The starting design is a nanobody against a lipoprotein from Gammaproteobacteria, or possibly one domain of it.

Target sequence: MERRAFTSLLCLMLLGFQAQASSTYRCNSRLVSLEATTTEVRSKCGEPASSSLVGYKEVIDDYGYRQEVAVEEWIYGPNHGMLHFLRFEGSRLRGIRSRRGN

Starting nanobody: QVQLQESGGGLVQPGGSLRLSCAASGRTFGILLMSWFRQAPGKEREFVAVAFVSSGRTFYADSVQGRFTVSRDDAKNTVYLQMNSLKPEDTAVYYCAIIRASLSGGYDEYWGQGTQVTVSS

A model of the two together, with the target as the first chain:
Amino acid sequence: MERRAFTSLLCLMLLGFQAQASSTYRCNSRLVSLEATTTEVRSKCGEPASSSLVGYKEVIDDYGYRQEVAVEEWIYGPNHGMLHFLRFEGSRLRGIRSRRGN
Amino acid sequence: QVQLQESGGGLVQPGGSLRLSCAASGRTFGILLMSWFRQAPGKEREFVAVAFVSSGRTFYADSVQGRFTVSRDDAKNTVYLQMNSLKPEDTAVYYCAIIRASLSGGYDEYWGQGTQVTVSS
């Protein structure tokens, strides 16, 4: 029993480097927030270090219809050892995660 | 699930070269980047190099810049680390790591088991 508790504590220490969720991303003295368009983010933050199509997902539009939208991940950085992952769905920023790249 | 297998480690003299490989297998779609880290005995694990999958851009730790080169074979989901002008302070276990995005919005981090590099005369 005590060895399981020790192992659980060790696992929590290893998880301390998980990505952190955010509602804003700061770049070049500017901020972008969730729901920003790809155009706004590129205009404020410049070209990402990498952008990837990671798939498609179904969403329900304002009229109740099913739509497929592209899911893209943009990576900014490394900036002071940090990587910033911006997830876009249908050209709208839906997620911002940051973690140490180094 | 992604499995990572490092290979290519060994014993080499100072000034020598080694090439490490890391092959990713399993659910490899959505891999955003592939990295190399190293850990010497008694030290914290440190970043060595990263290759971004989509753009092909690479970044290096200052301590290896100019001596190490990271590259990828897209068709094989394999990242390489060419290590030249090796020094005793490069002695470490070298780990491959990847970050994969999911459609649910999460990110998964996977690590290999490591390969030993020893630089000694």

The nanobody lies across the target's strands. Its CDR2 loop hydrogen-bonds to target residues Ala49 to Ser51, while CDR1 and CDR3 cover a patch around target Glu73 and Phe85. Binder Glu109 forms a salt bridge with target Arg99. Numbering is sequential along each chain and follows no antibody scheme.

All structures and binding effects here come from computation, not experiment. Each mutant carries one swap in the binder and is compared with the template, the best design up to that point.

## Ser55Thr

In the Ser55Thr mutant, the binder's predicted hold on the target is much weaker. Ser55, in CDR2, hydrogen-bonds to the backbone of target Ala49 and, through its own backbone, to target Ser50. Threonine keeps the hydroxyl, yet the mutant has no reliable placement, so its extra methyl may crowd this close approach.

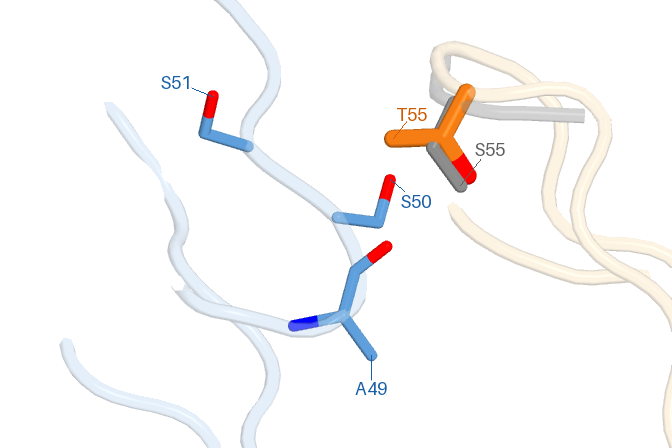
Ser55Thr overlaid on the template's pose near target Ala49, Ser50 and Ser51, with the old side chain gray, the new one orange and target residues blue. Dashes in these pictures mark polar contacts in a single prediction; a bond that most other predictions lack is treated as absent in the text.

## Gly105Tyr

Looking at Gly105Tyr, the computed verdict on binding is strongly unfavorable. Gly105, in CDR3, only grazes target Arg87, and with tyrosine the model cannot settle on a complex. The ring may lack room, or the loop may need glycine's flexibility.

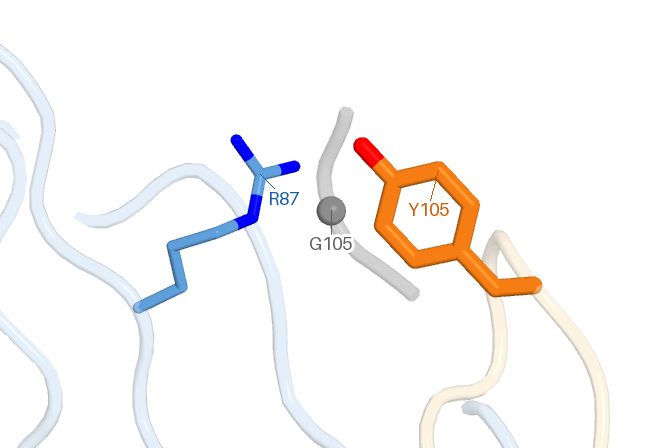
Gly105Tyr overlaid on the template's pose beside target Arg87.

## Ser55Asp

The Ser55Asp mutant is predicted to bind more weakly than the template, and its placement is uncertain. Aspartate ordinarily cannot donate a hydrogen bond, so it may be a poor substitute for serine against the backbone of target Ala49.

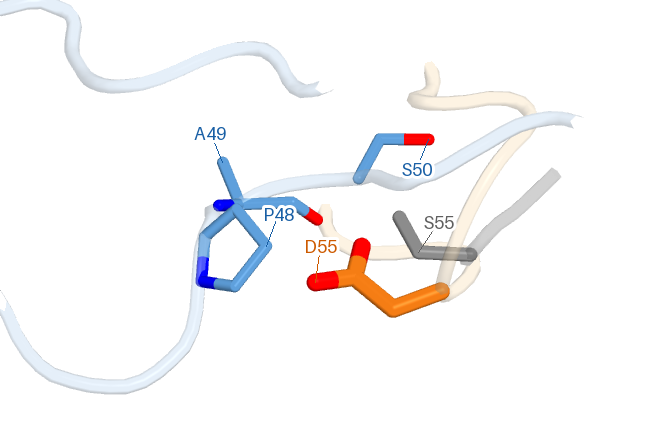
Ser55Asp overlaid on the template's pose near target Pro48, Ala49 and Ser50.

## Phe59Tyr

Phe59Tyr makes a far looser binder in the model. Phe59, in CDR2, rests against target Pro78, a typical pairing of aromatic ring and proline. Tyrosine adds only a hydroxyl, but no dependable pose emerges, and the old contact does not explain so large a loss.

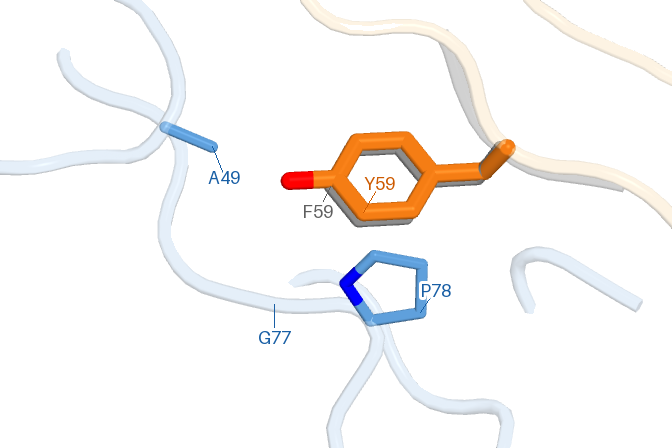
Phe59Tyr overlaid on the template's pose near target Ala49, Gly77 and Pro78.

## Leu32Phe

With Leu32Phe, the expected grip on the target is much weaker. Leu32, in CDR1, nestles among target Glu73, Ile75 and Phe85. The mutant cannot be placed with confidence, which suggests that a rigid ring is too large or the wrong shape for this spot.

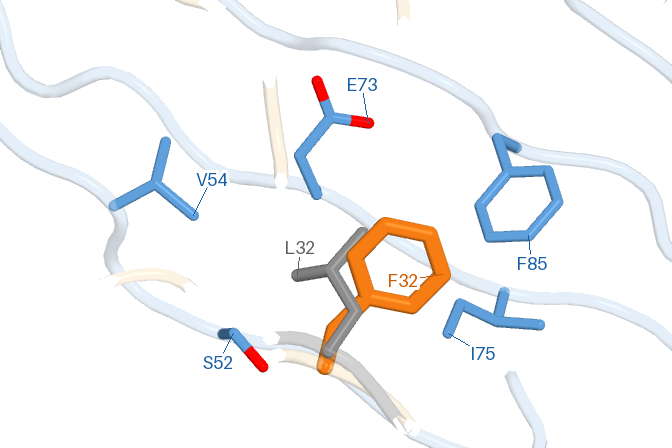
Leu32Phe overlaid on the template's pose near target Glu73, Ile75 and Phe85.

## Gly105Val

For Gly105Val, the predicted effect is sharply unfavorable. The light touch on target Arg87 gives way to an unresolved binding mode. Since valine and tyrosine both fare badly, glycine's small size or backbone freedom probably matters more than that contact.

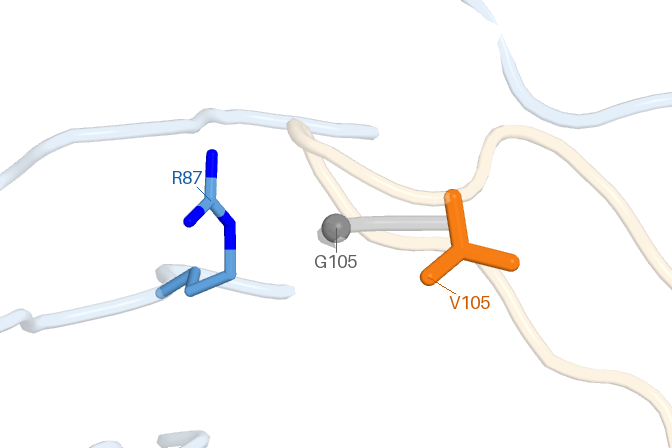
Gly105Val overlaid on the template's pose beside target Arg87.

## Arg57Phe

Modelled binding of the Arg57Phe mutant falls below the template's. Arg57, in CDR2, leans on target Ala49, while the phenylalanine version has no trustworthy pose. A flexible, charged chain may suit this site better than a hydrophobic ring.

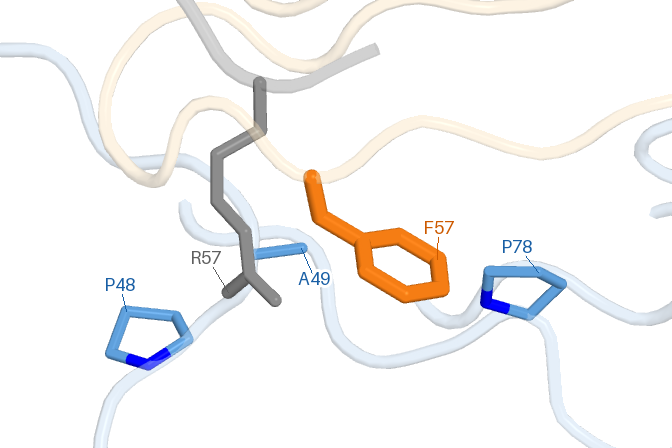
Arg57Phe near target Pro48, Ala49 and Pro78.

## Ser54Arg

Ser54Arg yields a much looser predicted binder. Ser54, in CDR2, hydrogen-bonds to the backbone of target Ser51 and sits against target Ser52. With arginine the docking becomes uncertain, plausibly because a long side chain cannot fit so near the strand.

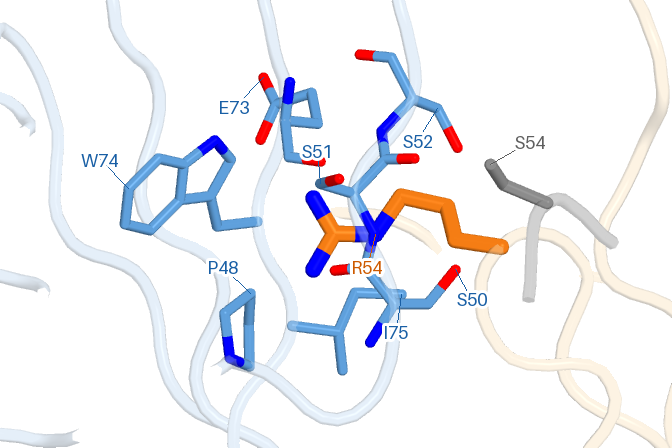
Ser54Arg overlaid on the template's pose near target Ser50, Ser51 and Ser52.

## Ser54Gly

In the Ser54Gly mutant, the computed hold on the target is stronger. Glycine gives up serine's hydrogen bond and only brushes target Ser51, but the pose shifts. The binder's backbone gains hydrogen bonds from Ile31 to target Ser52 and from Leu32 and Val53 to target Ser50. Meanwhile binder Leu33 loses touch with target Phe85, and binder Ser55 with target Ser50.

Removing the side chain seems to let the loops settle closer to the strand. This mutant becomes the template.

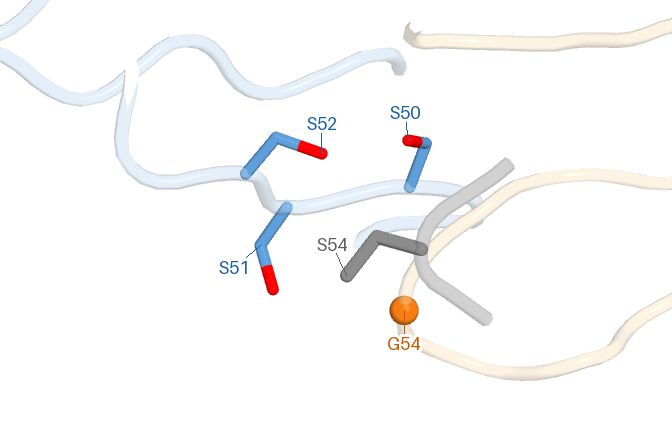
Ser54Gly beside target Ser50, Ser51 and Ser52.

## Phe52Leu

Looking at Phe52Leu, the modelled verdict is heavily unfavorable. In the template, Phe52 of CDR2 contacts target Ala49, Ser50, Ile75, Pro78 and Leu83. In the mutant the binder moves, leucine ends up against target Tyr56 and Glu68, and the backbone bonds from binder Ile31 and Leu32 disappear. The smaller side chain apparently cannot anchor the original position.

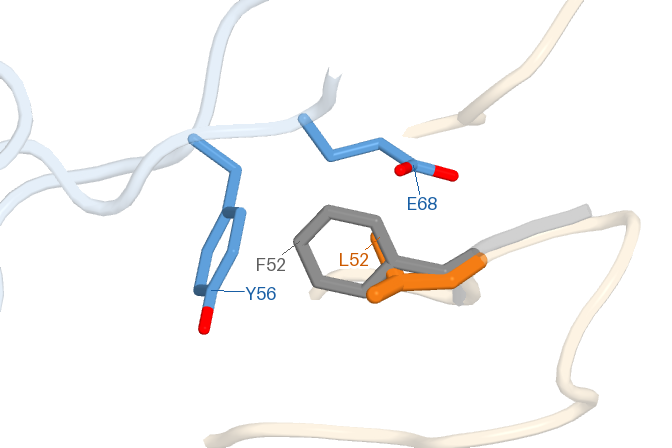
Phe52Leu near target Tyr56 and Glu68, with the old binder overlaid on the new pose.

## Phe52Arg

The Phe52Arg mutant is expected to bind far more weakly than the template, and no clear pose is found. The swap would put a charge among target Ile75, Pro78 and Leu83, a nonpolar group that probably offers it little compensation.

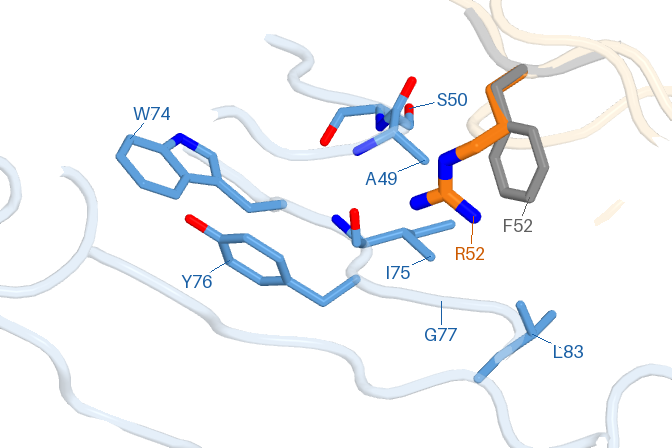
Phe52Arg overlaid on the template's pose near target Ala49, Ile75 and Leu83.

## Phe52Trp

Phe52Trp gives a far looser binder by prediction, again without a reliable placement. Tryptophan stays aromatic but may overfill the space between target Ala49, Ile75 and Leu83. Together, the three swaps suggest a close fit to phenylalanine's size and shape.

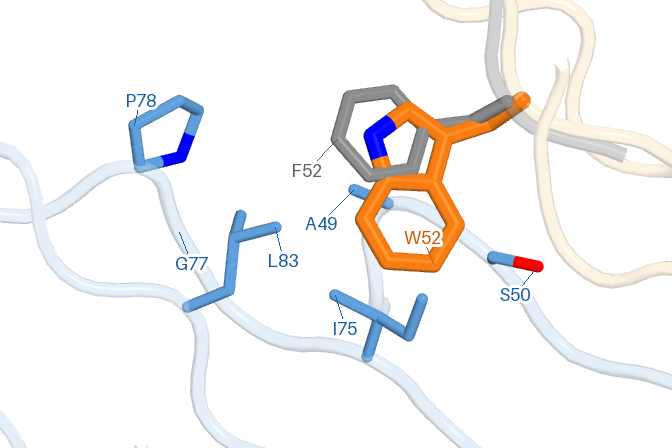
Phe52Trp overlaid on the template's pose near target Ile75, Pro78 and Leu83.

## Ser104Trp

With Ser104Trp, the predicted hold is essentially unchanged. Serine and tryptophan alike only skim target Arg87, so this CDR3 position seems to accept bulk without using it. The template keeps serine.

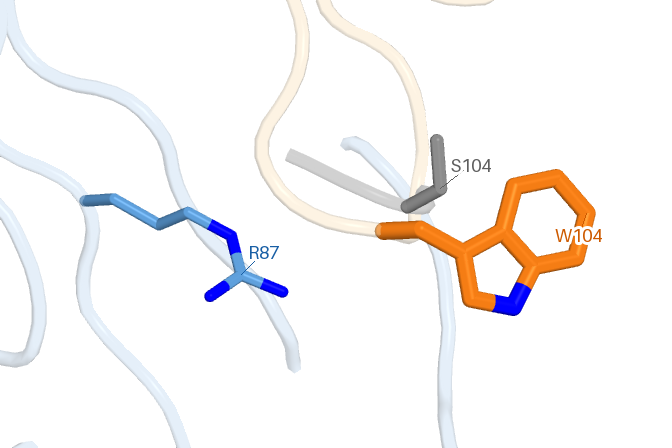
Ser104Trp beside target Arg87.

## Gly106Ser

For Gly106Ser, the computed verdict is favorable. Neither residue makes a lasting contact with the target, and binder Ile31 loses its backbone bond to target Ser52, so the contacts do not explain the gain. Serine might steady the CDR3 loop. The swap joins Ser54Gly in the template.

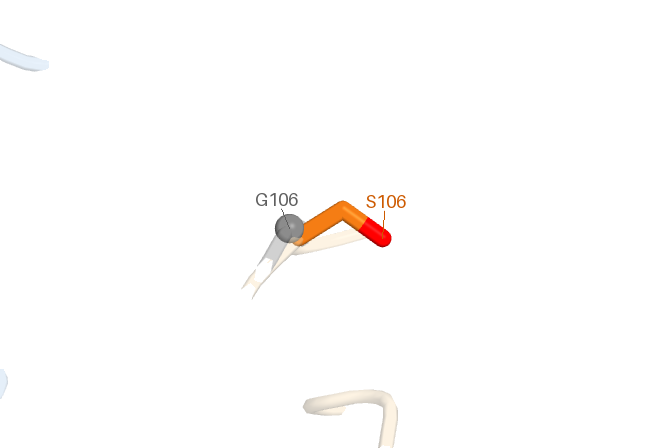
Gly106Ser, with no target residue close enough to be drawn.

## Arg57Lys

Predicted binding of the Arg57Lys mutant is on par with the template's. Lysine keeps the contact with target Ala49 but lacks the hydrogen bond that arginine makes in this template to the backbone of target Glu47. Binder Ile31 regains its bond to target Ser52. Either long, basic side chain appears to serve, and arginine stays.

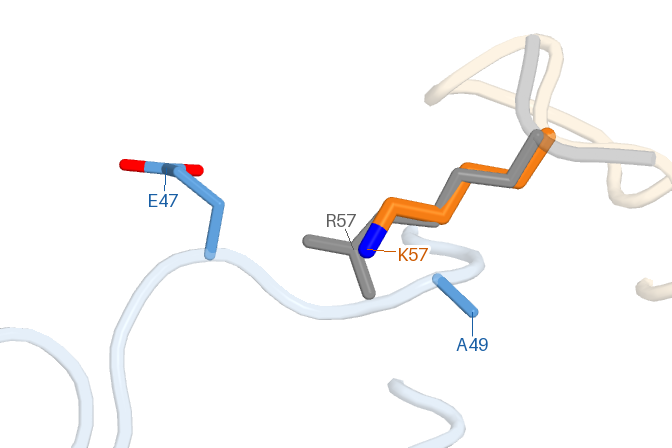
Arg57Lys near target Glu47 and Ala49.

## Ser55Ala

Ser55Ala produces a looser binder in the model. Alanine loses the hydrogen bond to the backbone of target Ala49 and makes only glancing contact with target Pro48 through Ser51. Taken with threonine and aspartate, this suggests the site wants a hydroxyl on a small, unbranched side chain.

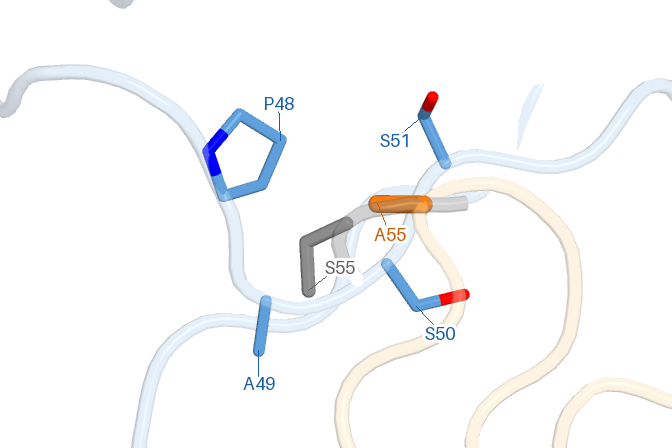
Ser55Ala near target Pro48, Ala49, Ser50 and Ser51.

## Ile99Tyr

In the Ile99Tyr mutant, the expected hold on the target is stronger. Ile99, in CDR3, touches target Phe17, Phe85 and Arg99, and tyrosine keeps the last two. Binder Tyr107 also lets go of target Phe17, while binder Leu33 gains contact with target Leu83. An aromatic ring may fit better against the target's phenyl and guanidinium groups. The swap is carried into the template.

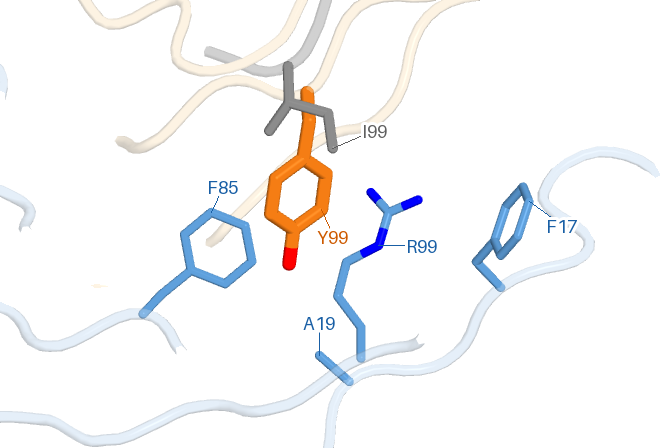
Ile99Tyr near target Phe17, Phe85 and Arg99.

## Gly54Val

Looking at Gly54Val, the predicted result is strongly unfavorable. In the current template, the backbone of Gly54 hydrogen-bonds to target Ser50 and Ser52. Valine replaces these bonds with simple contact against target Ser51 and Ser52, and binder Leu33 loses target Leu83. As with serine and arginine, a side chain here seems to obstruct the backbone's approach.

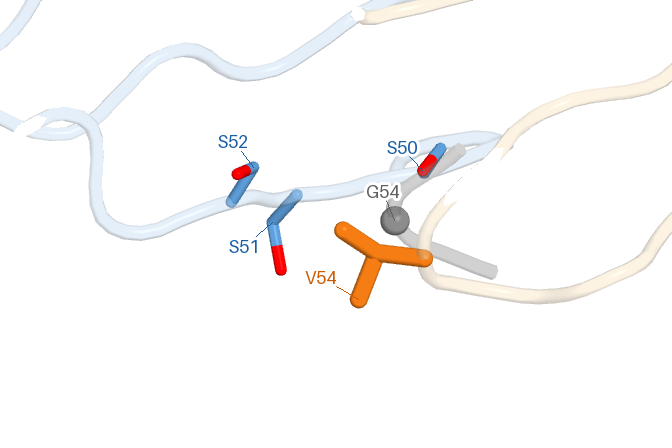
Gly54Val beside target Ser50, Ser51 and Ser52.

## Leu32Ser

The Leu32Ser mutant is computed to bind much more weakly than the template. Leucine's contacts with target Glu73 and Phe85 give way to a backbone hydrogen bond to target Ser50, and the pose shifts. CDR2 picks up some contacts, but binder Leu33 loses target Leu83 and Phe85, and binder Phe52 loses target Ile75. Serine probably underfills a site for which phenylalanine seems too bulky.

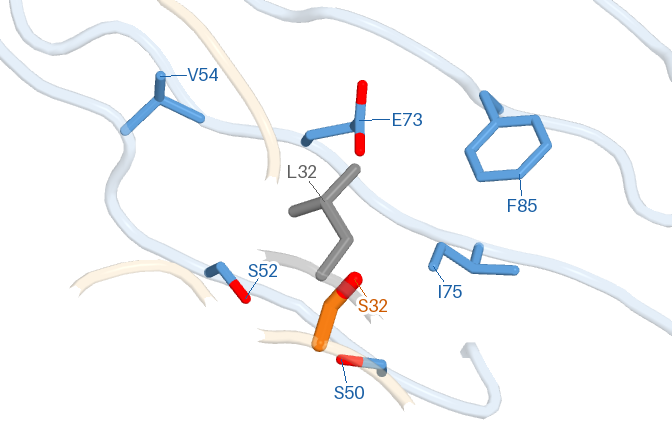
Leu32Ser near target Ser50, Glu73, Ile75 and Phe85.

## The resulting design

The best design combines Ser54Gly, Gly106Ser and Ile99Tyr. Its interface is modelled with confidence, and it is predicted to bind far better than the starting nanobody.

Final sequence: QVQLQESGGGLVQPGGSLRLSCAASGRTFGILLMSWFRQAPGKEREFVAVAFVGSGRTFYADSVQGRFTVSRDDAKNTVYLQMNSLKPEDTAVYYCAIYRASLSGSYDEYWGQGTQVTVSS

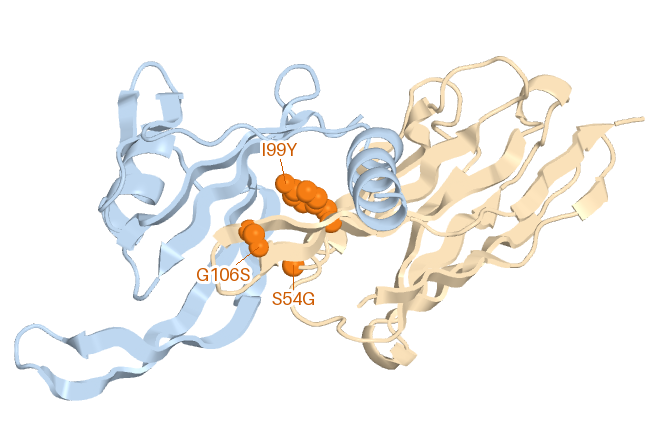
The whole final complex, with the target pale blue, the binder pale orange and the side chains that differ from the start as orange spheres.

## What the target wants

Along the target strand from Ala49 to Ser52, the predictions favor small residues and hydrogen bonds involving the backbone: glycine at binder position 54 and serine at 55. Nearby, they favor phenylalanine at 52 against target Ile75 and Leu83, phenylalanine at 59 against target Pro78, and arginine or lysine at 57.

Around target Phe85, the model prefers leucine at binder position 32 and tyrosine at 99. Binder Leu33 and Tyr107 also contact that residue. Tyr107 hydrogen-bonds to target Glu73, binder Leu103 covers target Val54 and Val71, and binder Glu109 pairs with target Arg99, though none of these four binder residues is tested by a swap. Within CDR3, glycine is favored at 105 and serine at 106, while 104 tolerates tryptophan.

The predictions argue against added bulk at binder positions 54, 55 and 105, against resizing 32 or 52, against phenylalanine at 57, and even against an extra hydroxyl at 59.